Changing a helical minibinder against a plasmid stabilization protein

The starting design was a minibinder of 93 residues, folded into four helices and lying against the largely helical face of a plasmid stabilization protein from Planctomycetota. All structures described here, and all effects of sequence changes, were computed rather than measured.

Target sequence: MTYTVVWKPAAEDELARMWTDAADRAAVTAAANDIDRLLGSSPHDQGESRSGAVRVMFLHPLGVFFHTEDEDRIVSVLRVWRVT

Starting binder sequence: KLSEEELIEKIKEKLEKNVELAKKEATPESKKDVEKFEELSKKIVKKLEKNPDIDLTEEEFNKIVDESKDEIEENVKFFVIIIKYLVKQVLEQ

Here is the predicted structure of the unmutated complex.
């Protein structure tokens, strides 16, 4: 069972800015890839409900807000930030 | 007032600088990813150099990135995102 993971423009900009400023670029990329993989396979097993249909997930050094649309099999990554 | 050739050269310099930074920070675990980043960057530059008369807007650049990504069988999703961000800064200057 697979979902299509779409990183929305705000999350893309946040990730790219974070990567360019990071001392640990490999860790940022690895976490982003792992989040993308986990959300693509089992989004309902990830994170916690935060507000309405929006969920939050942490995978060091990143946190994301995401929303799952089961009818379309889409997971939208809405925001991403660095967890310190 | 940059010519398209000057703009392409600035893009090339930006991508090469960031590939070199990634290589400098590479670990055994990330070396393959850095090679993918470099490969994608080189494909993009080659396409730009073959079409120097293109009106190089952010939208046209993003199309070239997406075409280059499709020629690579490995997953480069986040390097696409990173490259689009880096070049957007050049295009906005």
């Amino acid at each position: 069972m697979t979902y299509t993971v779409v990183w929305k423009p705000a999350a893309e900009d946040e990730l790219a800015r974070m990567w360019t400023d990071a001392a640990d670029r490999a860790a940022v990329t690895a976490a982003a890839n792992d989040i993308d993989r986990l959300l693509g396979s089992s989004p309902h097993d990830q994170g916690e409900s935060r507000s309405g249909a929006v969920r939050v997930m942490f995978l060091h050094p990143l946190g994301v807000f995401f929303h799952t649309e089961d009818e379309d099999r889409i997971v939208s990554v809405l925001r991403v930030w660095r967890v310190t | 007032k940059l010519s398209e050739e000057e703009l392409i050269e600035k893009i090339k310099e930006k991508l090469e600088k960031n590939v070199e930074l990634a290589k400098k920070e590479a670990t055994p675990e990330s070396k393959k990813d850095v090679e993918k980043f470099e490969e994608l960057s080189k494909k993009i530059v080659k396409k730009l150099e073959k079409n120097p008369d293109i009106d190089l807007t952010e939208e046209e650049f993003n199309k070239i990135v997406d075409e280059s990504k499709d020629e690579i069988e490995e997953n480069v999703k986040f390097f696409v995102i990173i490259i689009k961000y880096l070049v957007k800064q050049v295009l906005e200057q």

The binder's fourth helix supplied most of the contacts. Its K77 formed a salt bridge with target D36 and a hydrogen bond to the backbone of target V5, while its F78 nestled among target W7, L15, A32, N33 and D36. Further along, binder I81 touched target E12, binder I82 rested on target W19, and binder Y85 covered target A16 and R17. From the second helix, binder F37 also met target W19, and from the first, binder E25 paired with target R25. Each mutant was made from the running best, initially this design, and every change named is in the binder.

D55→E, computed against the running best, came out flat for binding. The change lengthened an acidic side chain in a binder loop, and neither version made a lasting contact with the target. The starting design stayed in place.

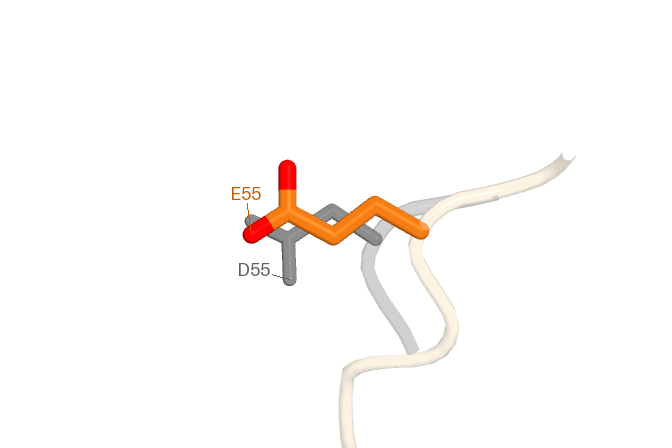
D55→E, with no target residue near enough to draw; close-ups show the old side chain in gray, the new one in orange and target residues in blue. Only one of the repeated predictions is pictured each time, with dashes for its possible hydrogen bonds; the description keeps to bonds found in a majority of the models.

With F37→L + F78→A + Y85→R, the binder was predicted to bind less tightly, and the mutant was dropped. Binder L37 lost target W19, and binder A78 kept only target A32 and a backbone hydrogen bond to target N33. Binder R85 gained salt bridges with target E12 and D13, and binder I81 reached target W7 and L15. These gains apparently could not repay the lost aromatic packing, though no single change could be blamed.

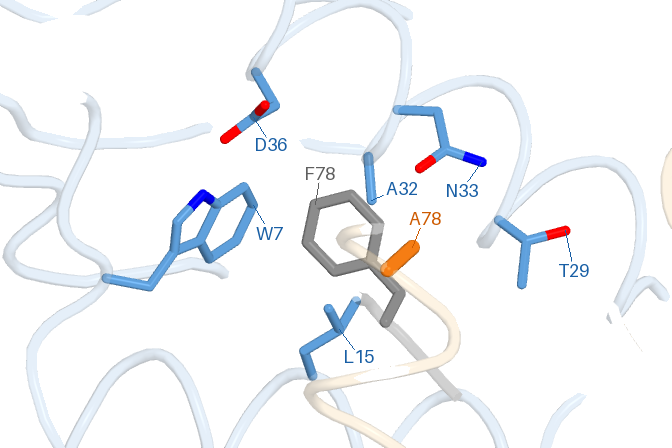
F78→A beside target W7, L15, T29, A32, N33 and D36.

For the I82→D mutant, predicted affinity fell steeply, and no reliable bound arrangement emerged. Isoleucine had laid a nonpolar surface against target W19. Aspartate is shorter and charged, and burying it beside a tryptophan would probably cost its surrounding water without supplying a partner for the charge.

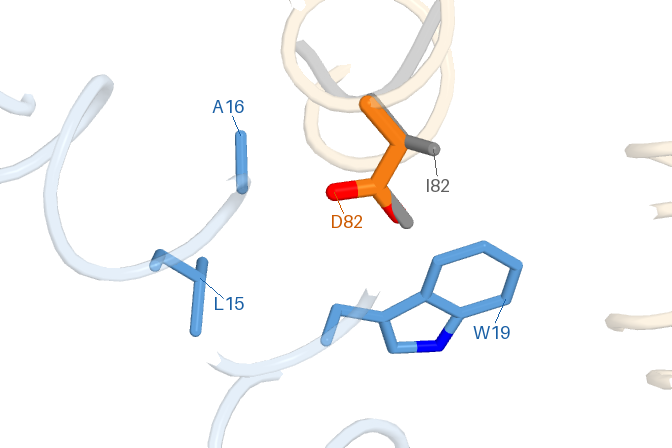
I82→D beside target L15, A16 and W19.

Predicted binding with F78→Y + I81→E + I82→E worsened greatly, again leaving the binder's placement uncertain. The changes added a hydroxyl near target W7 and L15, an acid next to target E12, and another acid against target W19. The last echoed I82→D and might have been enough, but repulsion from target E12 was also plausible.

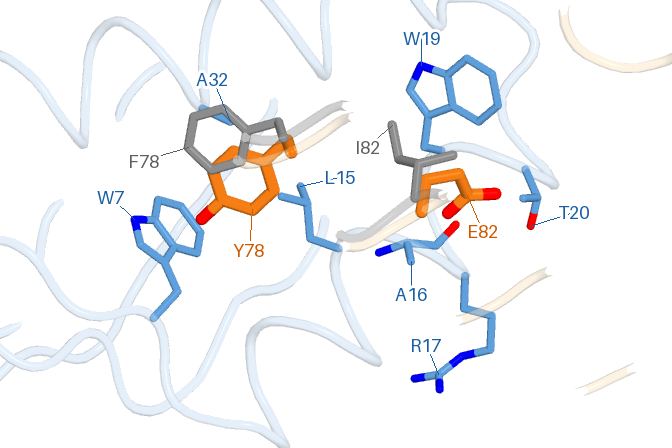
F78→Y and I82→E laid onto the earlier design's pose, near target W7, L15, A16, W19 and A32.

According to the modelling, K1→N + E60→S + F78→L left binding essentially unaffected, so the running best did not change. Binder positions 1 and 60 had no steady contacts before or after. Binder L78 gave up target D36 but kept W7, L15, A32 and N33, suggesting that this pocket could take a sizeable nonpolar side chain without a ring.

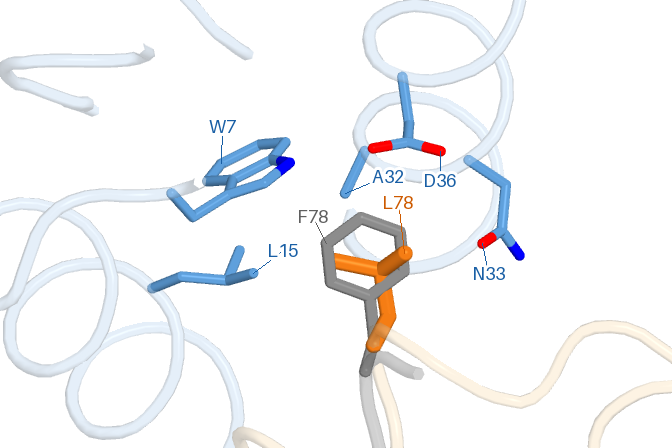
F78→L among target W7, L15, A32, N33 and D36.

Predicted affinity for F79→A was about unaltered. The phenylalanine had only grazed target T29, so little was lost when alanine made no contact. Meanwhile binder A22, S30 and D33 picked up target W19, A26 and T29, respectively, without a net benefit. The change was not kept.

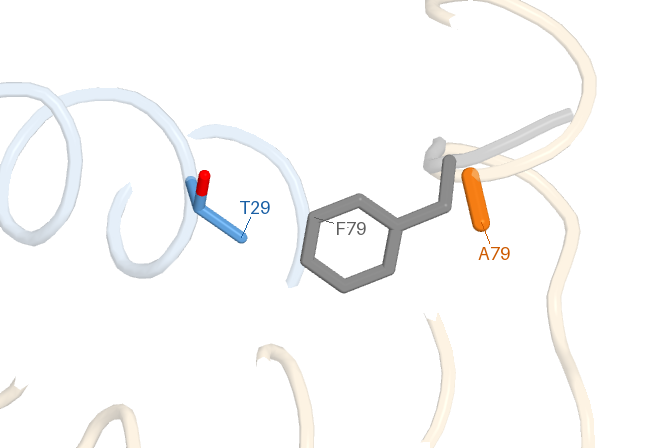
F79→A near target T29.

F37→I, computed against the running best, was strongly negative for binding. Phenylalanine had sat against target W19, whereas isoleucine scarcely reached it. Both are hydrophobic, so shape was the likely issue: a shorter side chain, branched close to the backbone, cannot present the broad face of a ring.

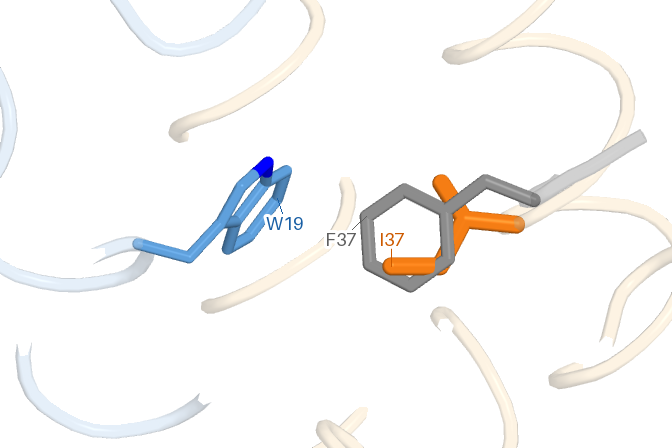
F37→I next to target W19.

With F37→I + K77→E + I81→F, the binder was expected to bind far less tightly, and it had no dependable position on the target. F37→I had already been damaging alone. Binder E77 also put a negative charge where lysine had paired with target D36, and binder F81 added bulk near target E12, but their separate costs remained unknown.

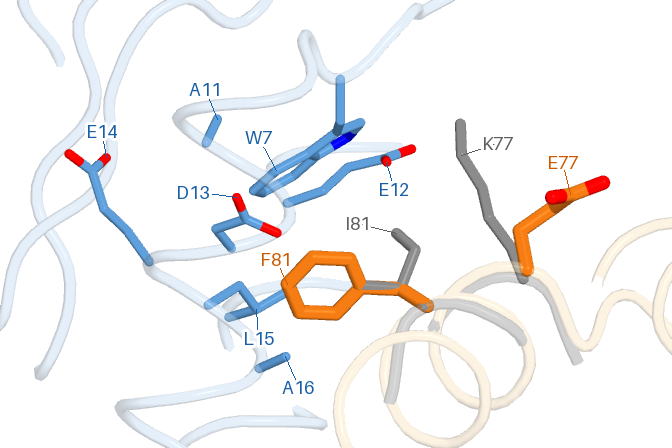
I81→F and K77→E laid onto the earlier design's pose, near target W7, E12, L15 and A16.

For the K77→Y mutant, predicted affinity stayed level, and lysine was retained. The salt bridge to target D36 and the hydrogen bond to target V5 disappeared, but the tyrosine leaned on target W7 and hydrogen-bonded to target E12. One set of interactions seemed to substitute for the other.

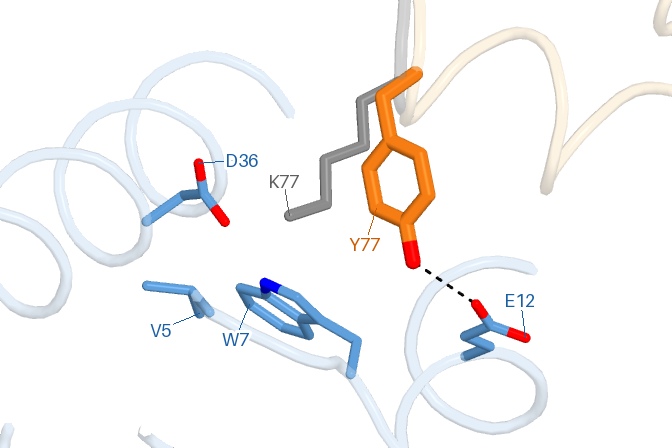
K77→Y with target V5, W7, E12 and D36.

Predicted binding with E25→D + N75→E + I81→V held, without displacing the running best. Binder D25 preserved the salt bridge to target R25, though not the packing, and binder V81 still touched target E12. Binder position 75 lost only a glancing contact with target N33. Shortening these two side chains while keeping their chemistry seemed tolerable.

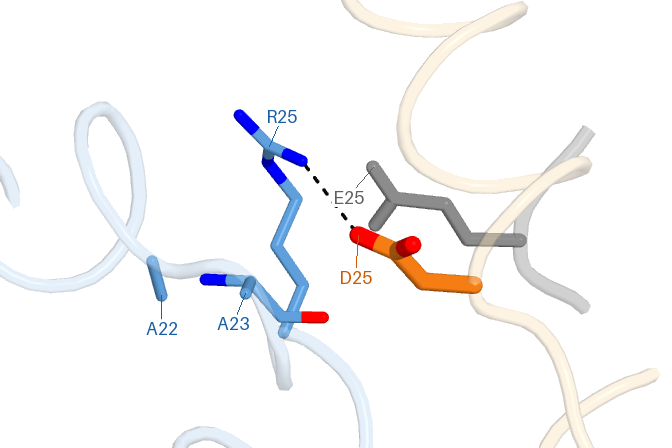
E25→D near target A22, A23 and R25.

According to the modelling, E25→A + K77→Y + I81→N sharply decreased binding, and no trustworthy complex was obtained. Since K77→Y had been neutral alone, suspicion fell on the other changes or on the combination. Binder A25 could form no salt bridge with target R25, and binder N81 put a polar amide where isoleucine or valine had packed.

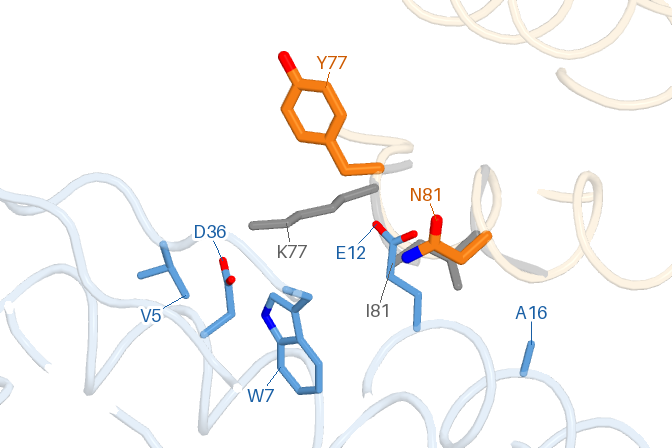
K77→Y and I81→N laid onto the earlier design's pose, near target V5, W7, E12, A16 and D36.

Predicted affinity for I44→V + F78→L + L86→I improved, and this mutant became the running best. Binder I86 settled against target T20, which leucine had only brushed. Binder L78 lay against target W7, A32 and N33, while binder position 44 stayed out of contact. Binder D33 gained target T29 and binder I81 gained target W7, but both had also done so in the neutral mutant containing F78→L. That made the T20 contact an attractive explanation, although L86→I was never tested alone.

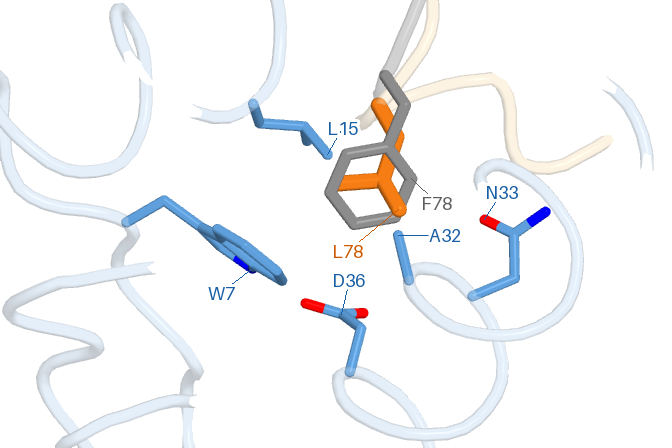
F78→L with target W7, L15, A32, N33 and D36.

N18→W + E25→N + Y85→F, computed against this new running best, was strongly negative for binding. Binder W18 spread from target W19 onto T20 and R25, and binder F85 added target T20 to its contacts. However, binder N25 all but let go of target R25, losing the glutamate's salt bridge and backbone hydrogen bond. Binder L21 lost target R25 too, and binder I86 lost target T20. The new rings may have displaced useful contacts.

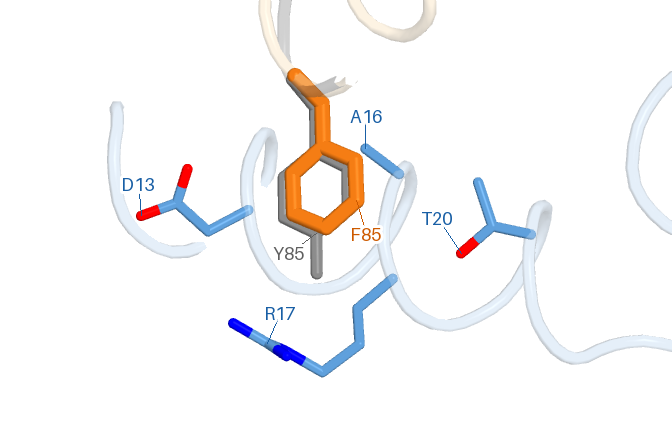
Y85→F near target D13, A16, R17 and T20.

With E25→Q, the binder was predicted to bind more tightly, and the change was carried forward. Glutamine gave up the salt bridge to target R25 but kept the packing and the hydrogen bond to its backbone. It added a hydrogen bond to the backbone of target A22 and packed against target A23, while binder N18 gained a hydrogen bond to target R25. An amide can donate hydrogen bonds as well as accept them, which probably suited this target loop. The shorter asparagine in the previous mutant may have lacked the reach.

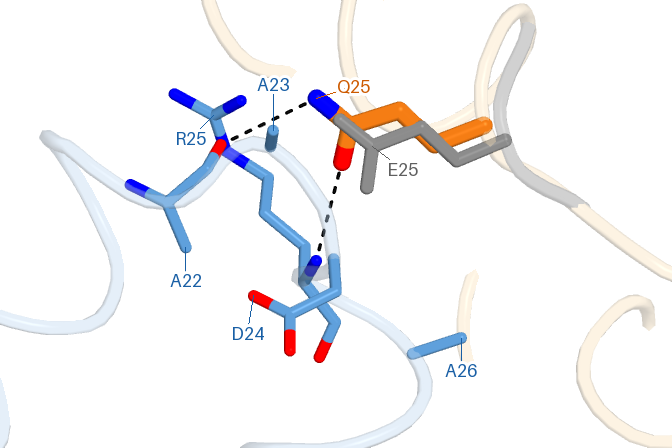
E25→Q beside target A22, A23, D24, R25 and A26.

For the S30→V mutant, predicted affinity fell, so serine stayed. Valine extended the contact from target A26 to T29 and A30, but binder E29 came close to target D34, bringing like charges together. Binder Q25 also lost target A22 and A23, and binder N18 lost its hydrogen bond to target R25. The extra bulk seemed to shift the binder at the expense of these loop interactions.

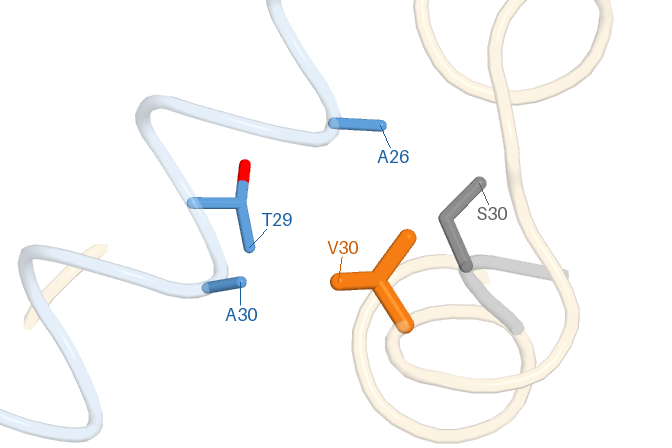
S30→V against target A26, T29 and A30.

Predicted binding with F79→Y + Y85→S + K88→S held, and the running best was unchanged. Binder F79 by now lay against target W19 and T29; tyrosine kept both and added a hydrogen bond to T29. Binder S85 exchanged packing on target A16 and R17 for a hydrogen bond to target D13, whose salt bridge with binder K88 was gone. Binder I86 also lost target T20. Gains and losses may have cancelled.

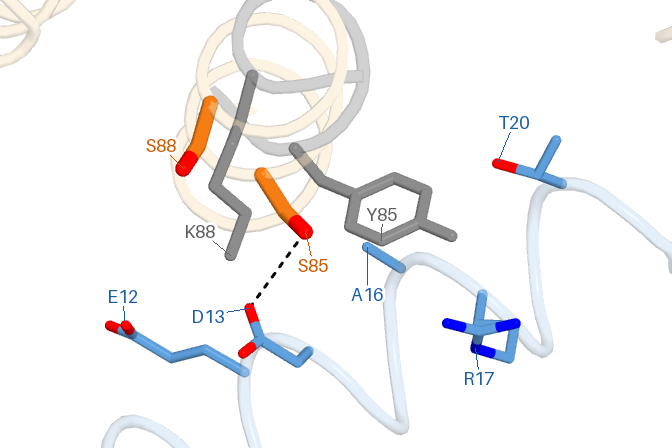
Y85→S and K88→S near target E12, D13, A16, R17 and T20.

According to the modelling, I82→L greatly decreased binding. Leucine touched target A16 and W19 just as isoleucine had, so the local contacts did not explain the loss. Elsewhere, binder N18 lost target W19 and R25, and binder Q25 lost its hydrogen bond to the backbone of target R25. Moving the side chain's branch point may have altered how the whole binder sat.

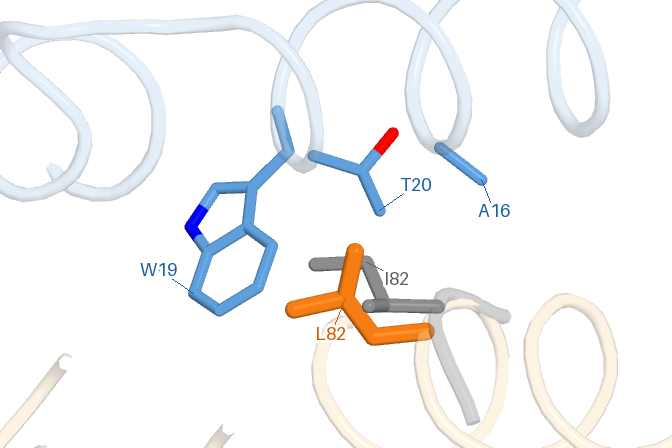
I82→L against target A16, W19 and T20.

Predicted affinity for F37→L + F79→M + Y85→M was badly compromised. Binder L37 still touched target W19 this time, but binder M79 lost it and only skimmed target T29 and N33. Binder M85 kept target A16 without R17, and the contacts of binder Q25 with the target loop rearranged. Removing these rings together probably weakened the packing, especially around target W19, though their shares could not be separated.

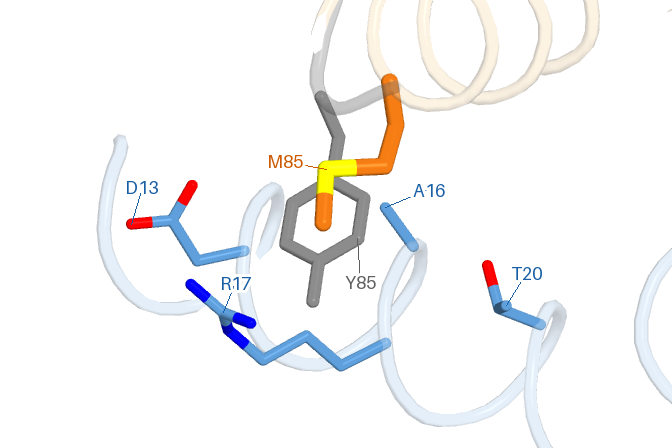
Y85→M near target D13, A16, R17 and T20.

The best design overall therefore carried E25→Q + I44→V + F78→L + L86→I. It was predicted to bind far better than the starting design, with a confidently modelled interface.

Final binder sequence: KLSEEELIEKIKEKLEKNVELAKKQATPESKKDVEKFEELSKKVVKKLEKNPDIDLTEEEFNKIVDESKDEIEENVKLFVIIIKYIVKQVLEQ

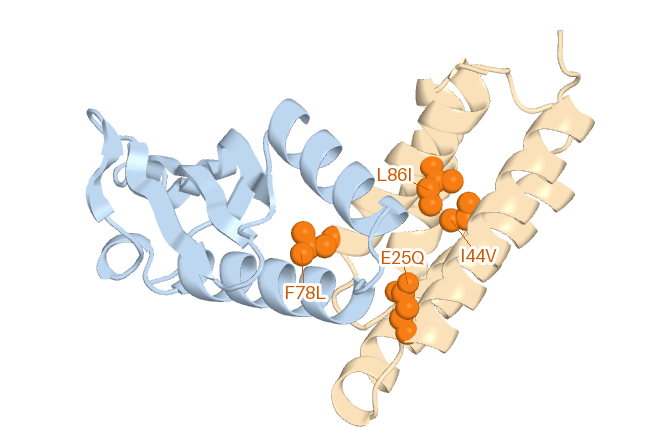
The final complex, with the target in pale blue, the binder in pale orange and side chains that differ from the start as orange spheres.

Against this target, the predictions favored closely fitted nonpolar packing around its W19, above all from binder F37 and I82. Even isoleucine at 37 or leucine at 82 was costly, and an acid at 82 should be avoided. They favored leucine or phenylalanine at binder 78, in the pocket by target W7 and A32, and a branched nonpolar residue at binder 81. Isoleucine at binder 86, against target T20, belonged to the best design, though its own contribution was uncertain.

At the target loop leading into R25, the predictions favored glutamine at binder 25 for backbone hydrogen bonds, supported by binder N18 and L21, with a small serine rather than valine at binder 30. Binder positions 77, 79, 85 and 88 allowed some substitution, mostly where another contact replaced the old one. Added contacts were no advantage when they disturbed the fit around target W19 and R25.